# Editing a nanobody against archaeal ribonuclease P protein component 2

Target, ribonuclease P protein component 2: MKDKPLPKSLREKKRYIAFQAYGQGIDQKAIGKAIYTSAGRLLGRLEMAKAGISIITFDEKTKKGILRVSTKYADHAKASLLFIQSIDDQETIVHSLVSSGMLKKAKAVLV

Starting nanobody: EVQLVESGGGLVQAGGSLRLSCVASGIKLGNFSYAWYRQPPGNERDWVATISKSREVSADSVKGRFTVSRDNAKNTLYLQMNSLEPEDTATYYCWDSSYQIWGQGTLVTVSS

The two are predicted to dock like this:
């Protein structure tokens, strides 16, 4: 009885969102900052803390990456990608590729 | 007061075409990024296409079939959907990155 894991209904459920960026000179620091900034504007500070957005990986050659987010906020995270207009004054488009509860499935769409 | 309103959805036979409209009110469309998303029944929203100042990009699943455009004089964003397939059945939403808003959606149903 002691040390039981939390029930599934109490555990934070996560989504992994694979994404693609288009633009010049985008590194992981820049895309991460842009995503956090956009999501913060969309969600506000209180909900941003609950969303728990984290950049898992980003390939600077292909400009594909994966973010992790609480499942409740997956659609907001996808929206925040589309709201990015520029990075370092360079026009940028970012969009989702796939969303999955399994990191392995999200990684499969990266080259 | 700022709103985006999608329209033009409906029932269409496979192989058919529809043009969706997204009318902005309370703002003027400019040379910013605008996107279409869709939500198939019982599924998450999927990105469809984005138009920016210098680029138009679309999902592989709709490439060559869907075209996004805008008419700033009419304050309207369009999604031209050709060669529709049953898998295109979804509620379609437009998104404005500059004001960070989206519409309420328009339902497209493609029957085989």
């Amino acid at each position: 009885m002691k040390d039981k894991p939390l029930p599934k209904s109490l555990r934070e459920k996560k989504r992994y969102i694979a994404f693609q960026a288009y633009g010049q000179g985008i590194d992981q620091k820049a895309i991460g900052k842009a995503i956090y900034t956009s999501a913060g504007r969309l969600l506000g500070r209180l909900e941003m803390a609950k969303a728990g957005i984290s950049i898992i990986t980003f390939d600077e050659k292909t400009k594909k990456g994966i973010l992790r987010v609480s499942t409740k906020y997956a659609d907001h995270a996808k929206a925040s990608l589309l709201f990015i207009q520029s990075i370092d004054d360079q026009e940028t488009i970012v969009h989702s590729l796939v969303s999955s509860g399994m990191l392995k499935k999200a990684k499969a769409v990266l080259v | 007061e700022v709103q985006l309103v999608e329209s033009g959805g409906g029932l269409v036979q496979a192989g058919g075409s529809l043009r969706l409209s997204c009318v902005a009110s309370g703002i003027k469309l400019g040379n910013f990024s605008y996107a279409w998303y869709r939500q198939p029944p019982g599924n998450e929203r999927d990105w469809v296409a984005t138009i920016s100042k210098s680029r138009e990009v679309s999902a592989d699943s709709v490439k060559g079939r869907f075209t996004v455009s805008r008419d700033n004089a009419k304050n309207t964003l369009y999604l031209q959907m050709n060669s529709l397939e049953p898998e295109d059945t979804a509620t379609y939403y437009c998104w404005d990155s500059s004001y960070q808003i989206w519409g309420q959606g328009t339902l497209v149903t493609v029957s085989s």

The site spans helix, strand and loop residues of the target. The nanobody's CDR2 loop meets target Tyr22, Glu91 and Ile93, its CDR3 loop covers target Ala79, Leu82 and Phe83, and its framework Glu44 forms salt bridges with target Arg15 and Lys78. Numbering is sequential along each chain and follows no antibody scheme.

All structures and binding changes here are computed predictions, not measurements. Each variant edits the current lead, initially the starting nanobody, and is compared with it.

## Val57His + Ser97His

Val57 in CDR2 rests against target Tyr22 and Ile93, and Ser97 in CDR3 against target Phe83. What happens when both become histidine?

Result: Predicted affinity is far lower, and the variant cannot be placed reliably. Bulky, polar rings may suit these hydrophobic neighbors poorly, though either edit could be responsible.

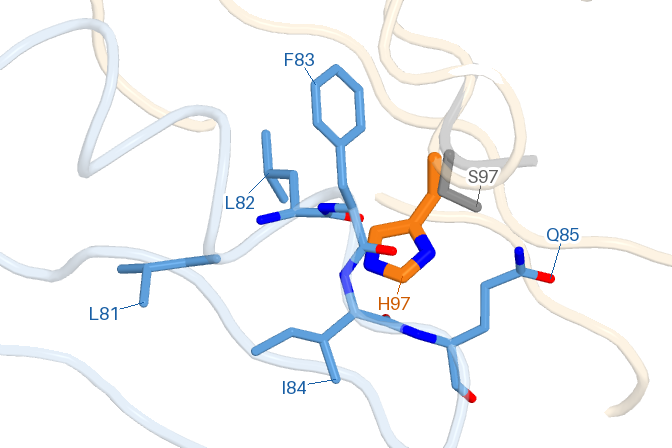
Ser97His on the lead's pose, with the old side chain in gray, the new in orange, and target Leu82, Phe83 and Gln85 among the residues in blue. The close-ups each come from a single predicted structure, whose polar contacts are dashed; the text follows the consensus of the predictions, so the two can differ.

## Ser97Asp

How does aspartate alone fare in place of Ser97, beside target Phe83?

Result: It is predicted to destabilize the complex greatly, leaving the pose uncertain. A carboxylate is costly to strip of water, and an aromatic face probably offers little in return.

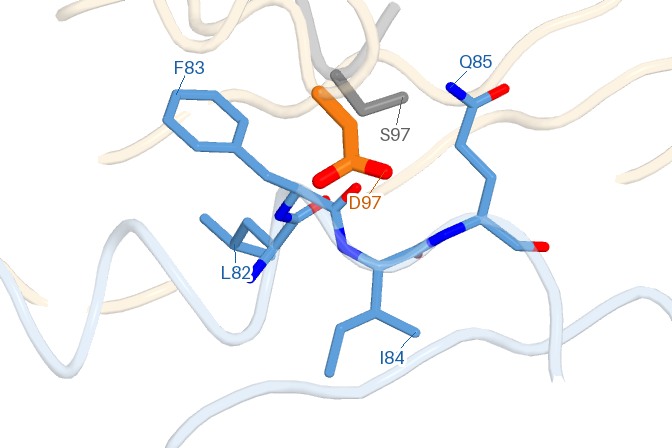
Ser97Asp on the lead's pose, with target Leu82, Phe83 and Gln85.

## Val57Ala + Gln100Asp

Val57 contacts target Tyr22 and Ile93, while Gln100 in CDR3 lies against target Phe83. What follows from shortening both?

Result: Predicted binding is sharply reduced, with no dependable pose. Alanine offers less hydrophobic surface and aspartate brings charge near the ring, so both are plausible causes.

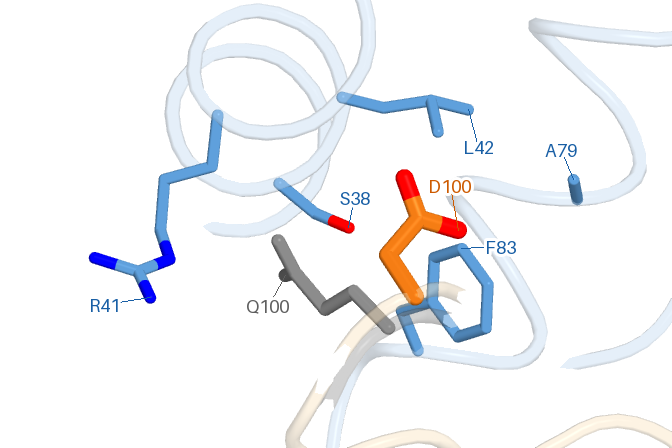
Gln100Asp on the lead's pose, with target Ser38, Arg41, Leu42 and Phe83.

## Ser54Asp + Gln100Asp

Ser54 in CDR2 hydrogen-bonds to target Glu91 through both backbone and side chain, and Gln100 touches target Phe83. What do two aspartates do here?

Result: The pair is predicted to impair binding severely, and its placement is unresolved. Asp54 would replace a hydrogen-bond donor with a charge that repels Glu91, although Asp100 may also contribute.

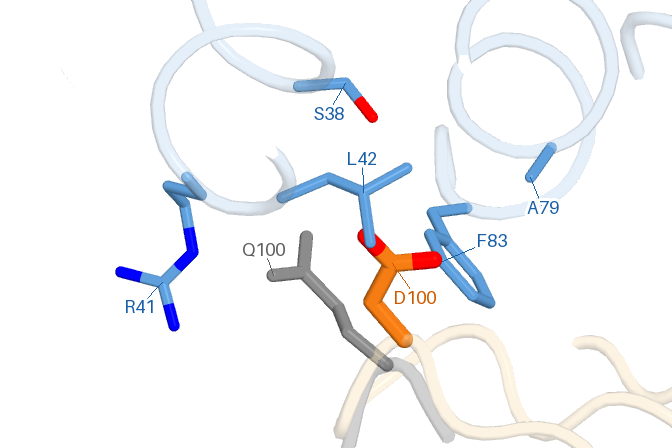
Gln100Asp on the lead's pose, with target Arg41, Leu42, Ala79 and Phe83.

## Ser54Leu

What if leucine replaces Ser54, the hydrogen-bond partner of target Glu91?

Result: Predicted affinity is much lower, and no trustworthy pose emerges. Leucine has no hydroxyl to offer the carboxylate, which may explain the loss.

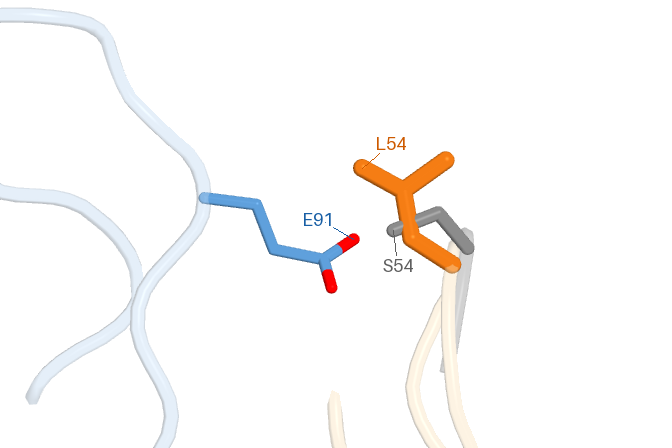
Ser54Leu with target Glu91.

## Ser52Leu + Val57Ala

Ser52 in CDR2 hydrogen-bonds to target Glu91 and nestles against it and Ile93. Val57 touches target Tyr22 and Ile93. How does enlarging one while trimming the other turn out?

Result: Predicted binding is greatly reduced, and the contacts cannot be established. The lost hydroxyl, crowding by leucine or thinner packing at position 57 could each matter.

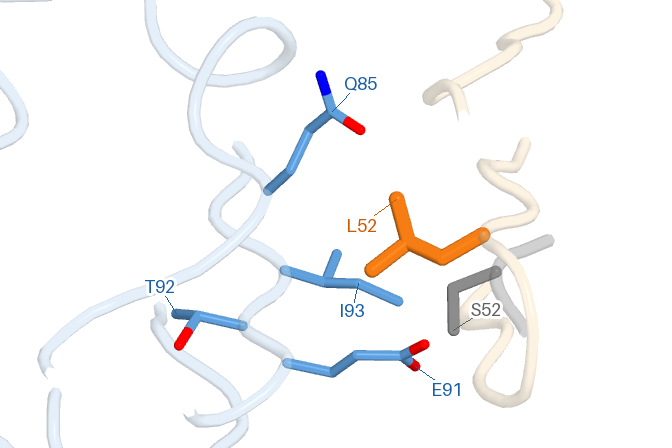
Ser52Leu with target Gln85, Glu91, Thr92 and Ile93.

## Ser54Met

Methionine is longer and more flexible than serine. What does it do at position 54, where serine bonds to target Glu91?

Result: The edit is predicted to destabilize the complex strongly, with no settled pose. Flexibility apparently cannot make up for the missing hydroxyl.

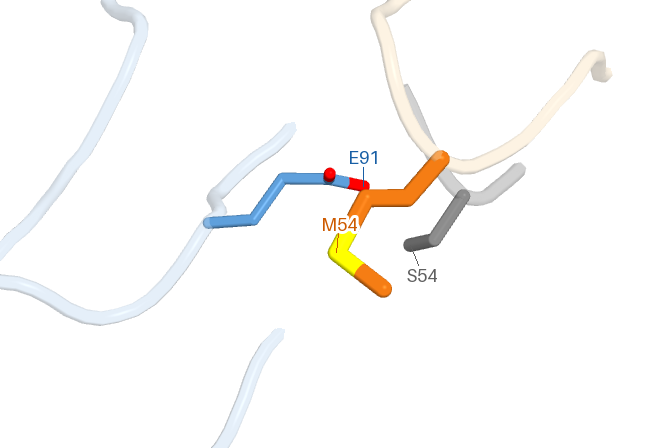
Ser54Met on the lead's pose, with target Glu91.

## Lys53Asp

Lys53 in CDR2 only grazes target Glu91. What is the effect of reversing its charge?

Result: Predicted affinity is lower, and the pose is in doubt. Charges act over a distance, so an acid near Glu91 could be unfavorable even without close contact.

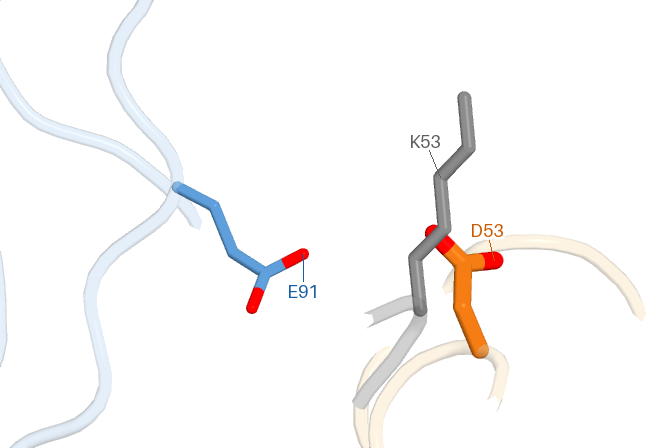
Lys53Asp on the lead's pose, with target Glu91.

## Arg55Asn + Ser98His

Arg55 in CDR2 lies across target Tyr22 and Ile93, while Ser98 in CDR3 just brushes target Gln85. How do asparagine and histidine compare?

Result: Together they are predicted to impair binding badly, and neither can be located with confidence. Asparagine may be too short to reproduce arginine's packing, but the histidine's share is unknown.

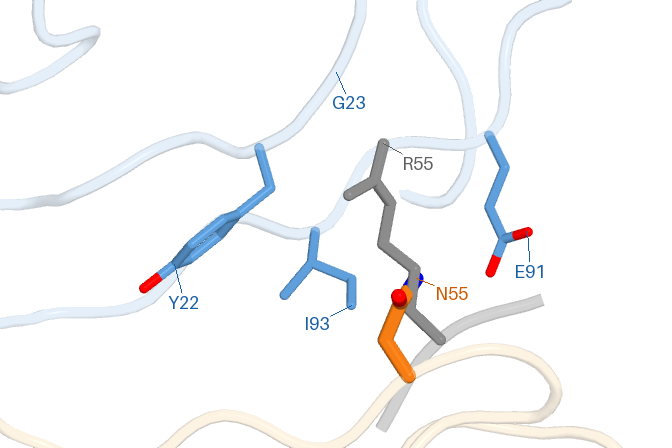
Arg55Asn with target Tyr22, Gly23, Glu91 and Ile93.

## Ser54Asp + Ser97Gly

Ser54 bonds to target Glu91, and Ser97 sits against target Phe83. What comes of making the first acidic and removing the second's side chain?

Result: Predicted binding is heavily reduced, without a reliable pose. Asp54 may repel Glu91, while glycine gives up side-chain contact and could loosen CDR3.

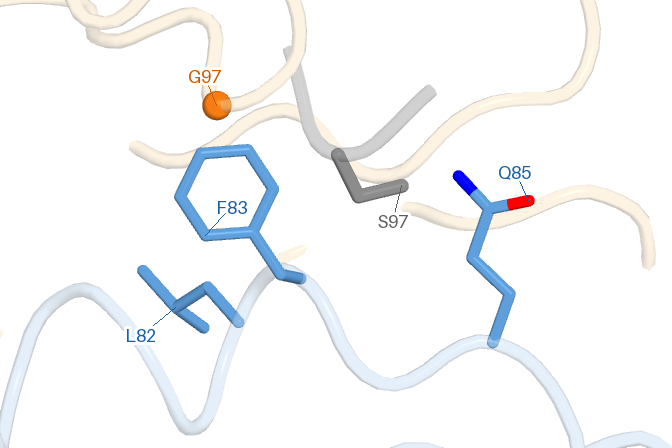
Ser97Gly with target Leu82, Phe83 and Gln85.

## Ser52Val + Asp96Ile

Ser52 bonds to target Glu91 and touches Ile93, whereas Asp96 in CDR3 hardly reaches target Phe83. What if both turn hydrophobic?

Result: Predicted affinity is far lower, and the arrangement is uncertain. Like leucine, valine removes the hydroxyl at position 52, but neither is tested alone, and Ile96 could also disturb CDR3.

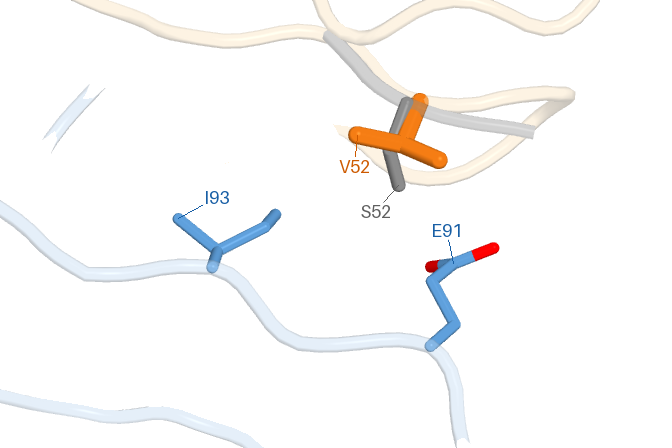
Ser52Val on the lead's pose, with target Glu91 and Ile93.

## Ser54Tyr

Tyrosine carries its hydroxyl on a ring. How does it compare with Ser54 as a partner for target Glu91?

Result: It is predicted to destabilize the complex greatly, and no firm pose is found. The hydroxyl probably sits too far from the backbone to reproduce serine's bond.

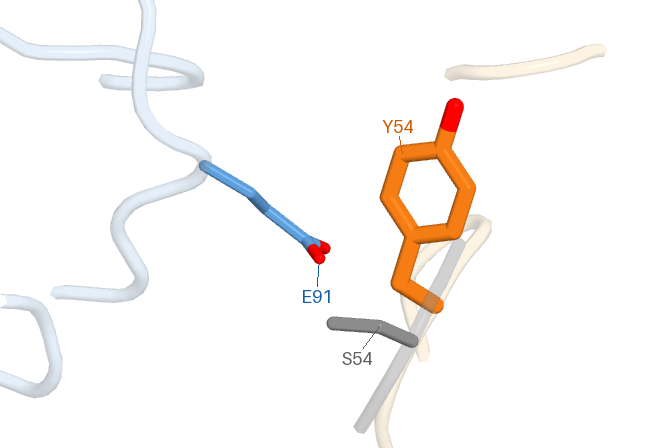
Ser54Tyr with target Glu91.

## Ala35Pro + Ser97Arg

Ala35 in CDR1 touches target Leu82, and Ser97 touches target Phe83. What do proline and arginine bring?

Result: Predicted binding is reduced, with the placement unclear. Proline could distort the nanobody's backbone, and arginine may be too large for this spot.

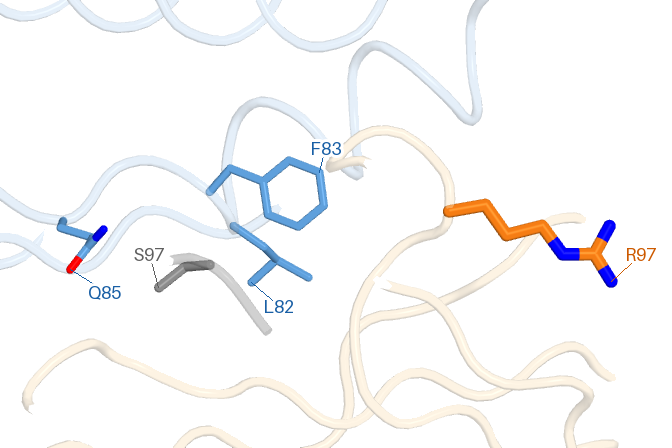
Ser97Arg on the lead's pose, with target Leu82, Phe83 and Gln85.

## Ile101Val

Ile101 in CDR3 makes only glancing contact with target Phe83. What does removing one methyl group do?

Result: The edit is predicted to impair binding and leaves the pose undetermined. So slight a contact does not explain the loss.

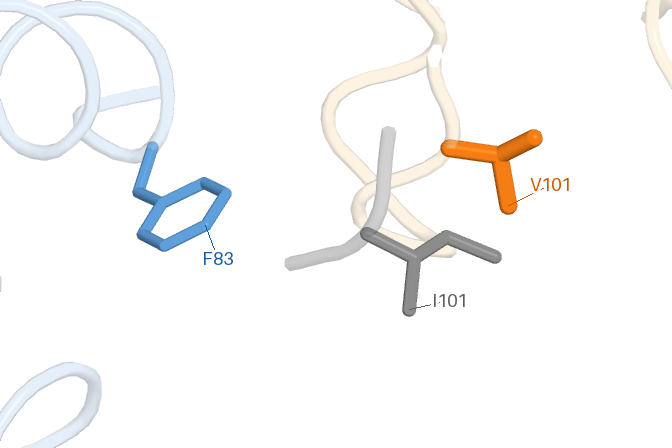
Ile101Val with target Phe83.

## Val57Phe

Val57 packs against target Tyr22 and Ile93. How does an aromatic ring fare in its place?

Result: Predicted affinity is much lower, with no credible pose. Phenylalanine is also hydrophobic, so size or shape is the likelier problem. The histidine and alanine variants are consistent with a valine-sized space.

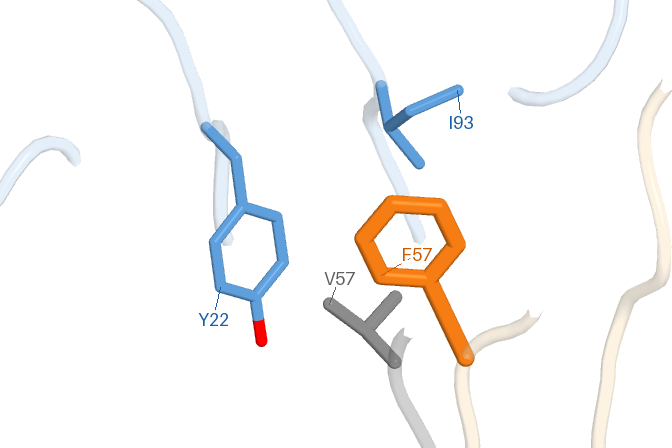
Val57Phe with target Tyr22 and Ile93.

## Trp95Thr + Ser98Asn

Trp95 in CDR3 covers target Ala79, Leu82 and Phe83, and Ser98 skims target Gln85. What happens with threonine and asparagine?

Result: Predicted binding is greatly improved, and this variant becomes the current lead. Thr95 only grazes Phe83, Asn98 lightly touches target Arg41 and Gln85, and the nanobody's Arg45 now packs against target Asp75. Removing the bulky indole may let the nanobody settle better against the helix, but the two edits cannot be credited separately.

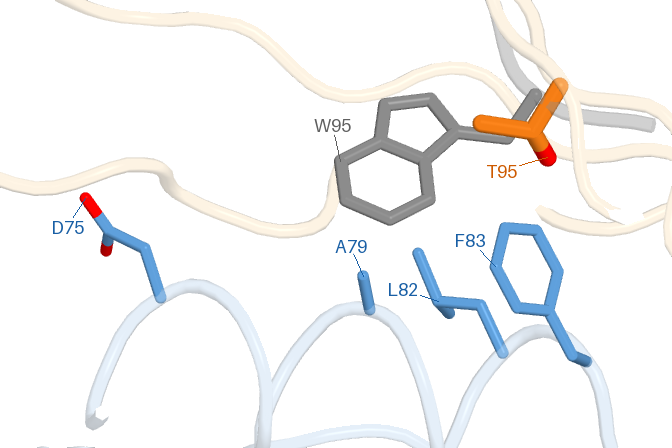
Trp95Thr with target Asp75, Ala79, Leu82 and Phe83.

## Asp96Glu

In the current lead, Asp96 scarcely touches target Phe83. What does lengthening it by one methylene do?

Result: The edit is predicted to stabilize the complex and is carried forward. Glu96 remains marginal to the interface, but its neighbors gain hydrogen bonds: Ser97 to the backbone of target Leu82, the Asn98 backbone to target Arg41, and Gln100 to the backbone of target Ser38. This suggests an indirect effect on the shape of CDR3.

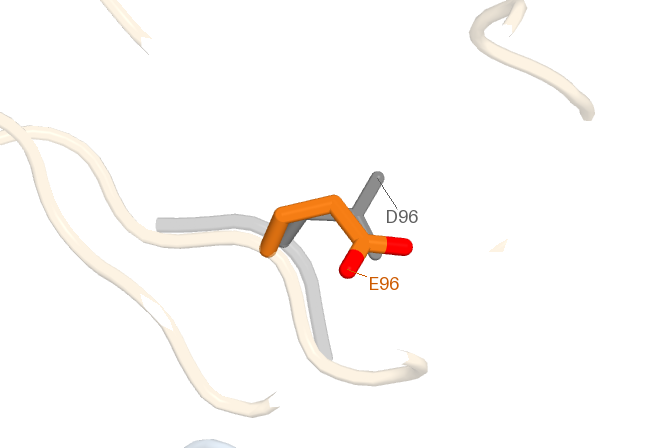
Asp96Glu, with no target residue close enough to be drawn.

## Thr50Val + Ser97Asp

Thr50 in CDR2 rests on target Ile93. Ser97 now bonds to target Gln85 and the Leu82 backbone, and packs against target Phe83 and Gln85. How do valine and aspartate perform?

Result: Predicted affinity is far lower, and the pose becomes unreliable. Aspartate cannot donate a hydrogen bond to a backbone carbonyl and is unfavorable alone in the starting nanobody, making it the likelier cause. Valine's own effect is unknown.

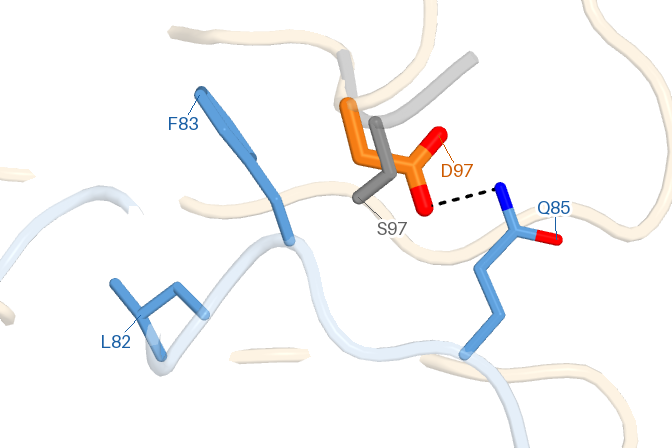
Ser97Asp with target Leu82, Phe83 and Gln85.

## Ser54Thr

Ser54 still bonds to target Glu91 through backbone and side chain. What does an added methyl group change?

Result: Predicted binding is essentially unchanged, so the current lead stays. Thr54 keeps both bonds and adds packing against Glu91. Set beside the other edits here, this suggests that a hydroxyl close to the backbone is what counts.

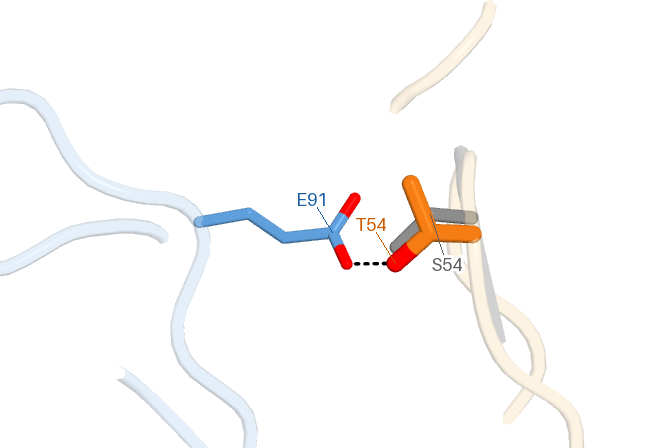
Ser54Thr with target Glu91.

## The final design

The best design carries Trp95Thr + Asp96Glu + Ser98Asn. Its predicted affinity is far higher than the starting nanobody's, and its interface is modelled with confidence.

Final sequence: EVQLVESGGGLVQAGGSLRLSCVASGIKLGNFSYAWYRQPPGNERDWVATISKSREVSADSVKGRFTVSRDNAKNTLYLQMNSLEPEDTATYYCTESNYQIWGQGTLVTVSS

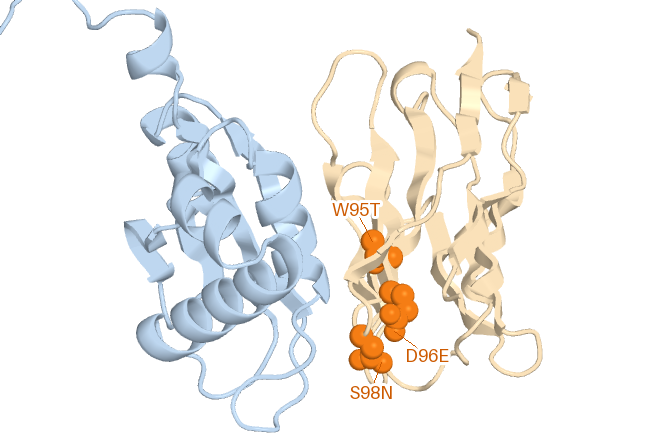
The final complex, with the target in pale blue, the nanobody in pale orange and the side chains that differ from the start as orange spheres.

## What this target wants

Around target Glu91, the predictions favor short hydroxyl side chains: serine or threonine at nanobody position 54 and, on less direct evidence, serine at 52. They disfavor acids nearby and large side chains at 54. Target Tyr22 and Ile93 appear to suit compact Val57, supported by Thr50 and the long Arg55.

Along the helix bearing target Leu82 and Phe83, the predictions favor a CDR3 with the smaller Thr95 together with Asn98, and Glu96 over aspartate. Ser97 and Gln100 supply both packing and hydrogen bonds, with Gln100 reaching target Ser38 and Leu42. Every variant replacing either has lower predicted affinity, and aspartate at 97 is the clearest thing to avoid. Ile101 is also preferred to valine.

The nanobody's framework completes the modelled interface. Tyr37 and Trp47 pack against target Leu82, Trp102 against target Leu42 and Phe83, and Glu44 pairs with target Arg15 and Lys78. These positions are never edited, so the case for keeping their aromatic rings and negative charge rests on predicted contacts alone.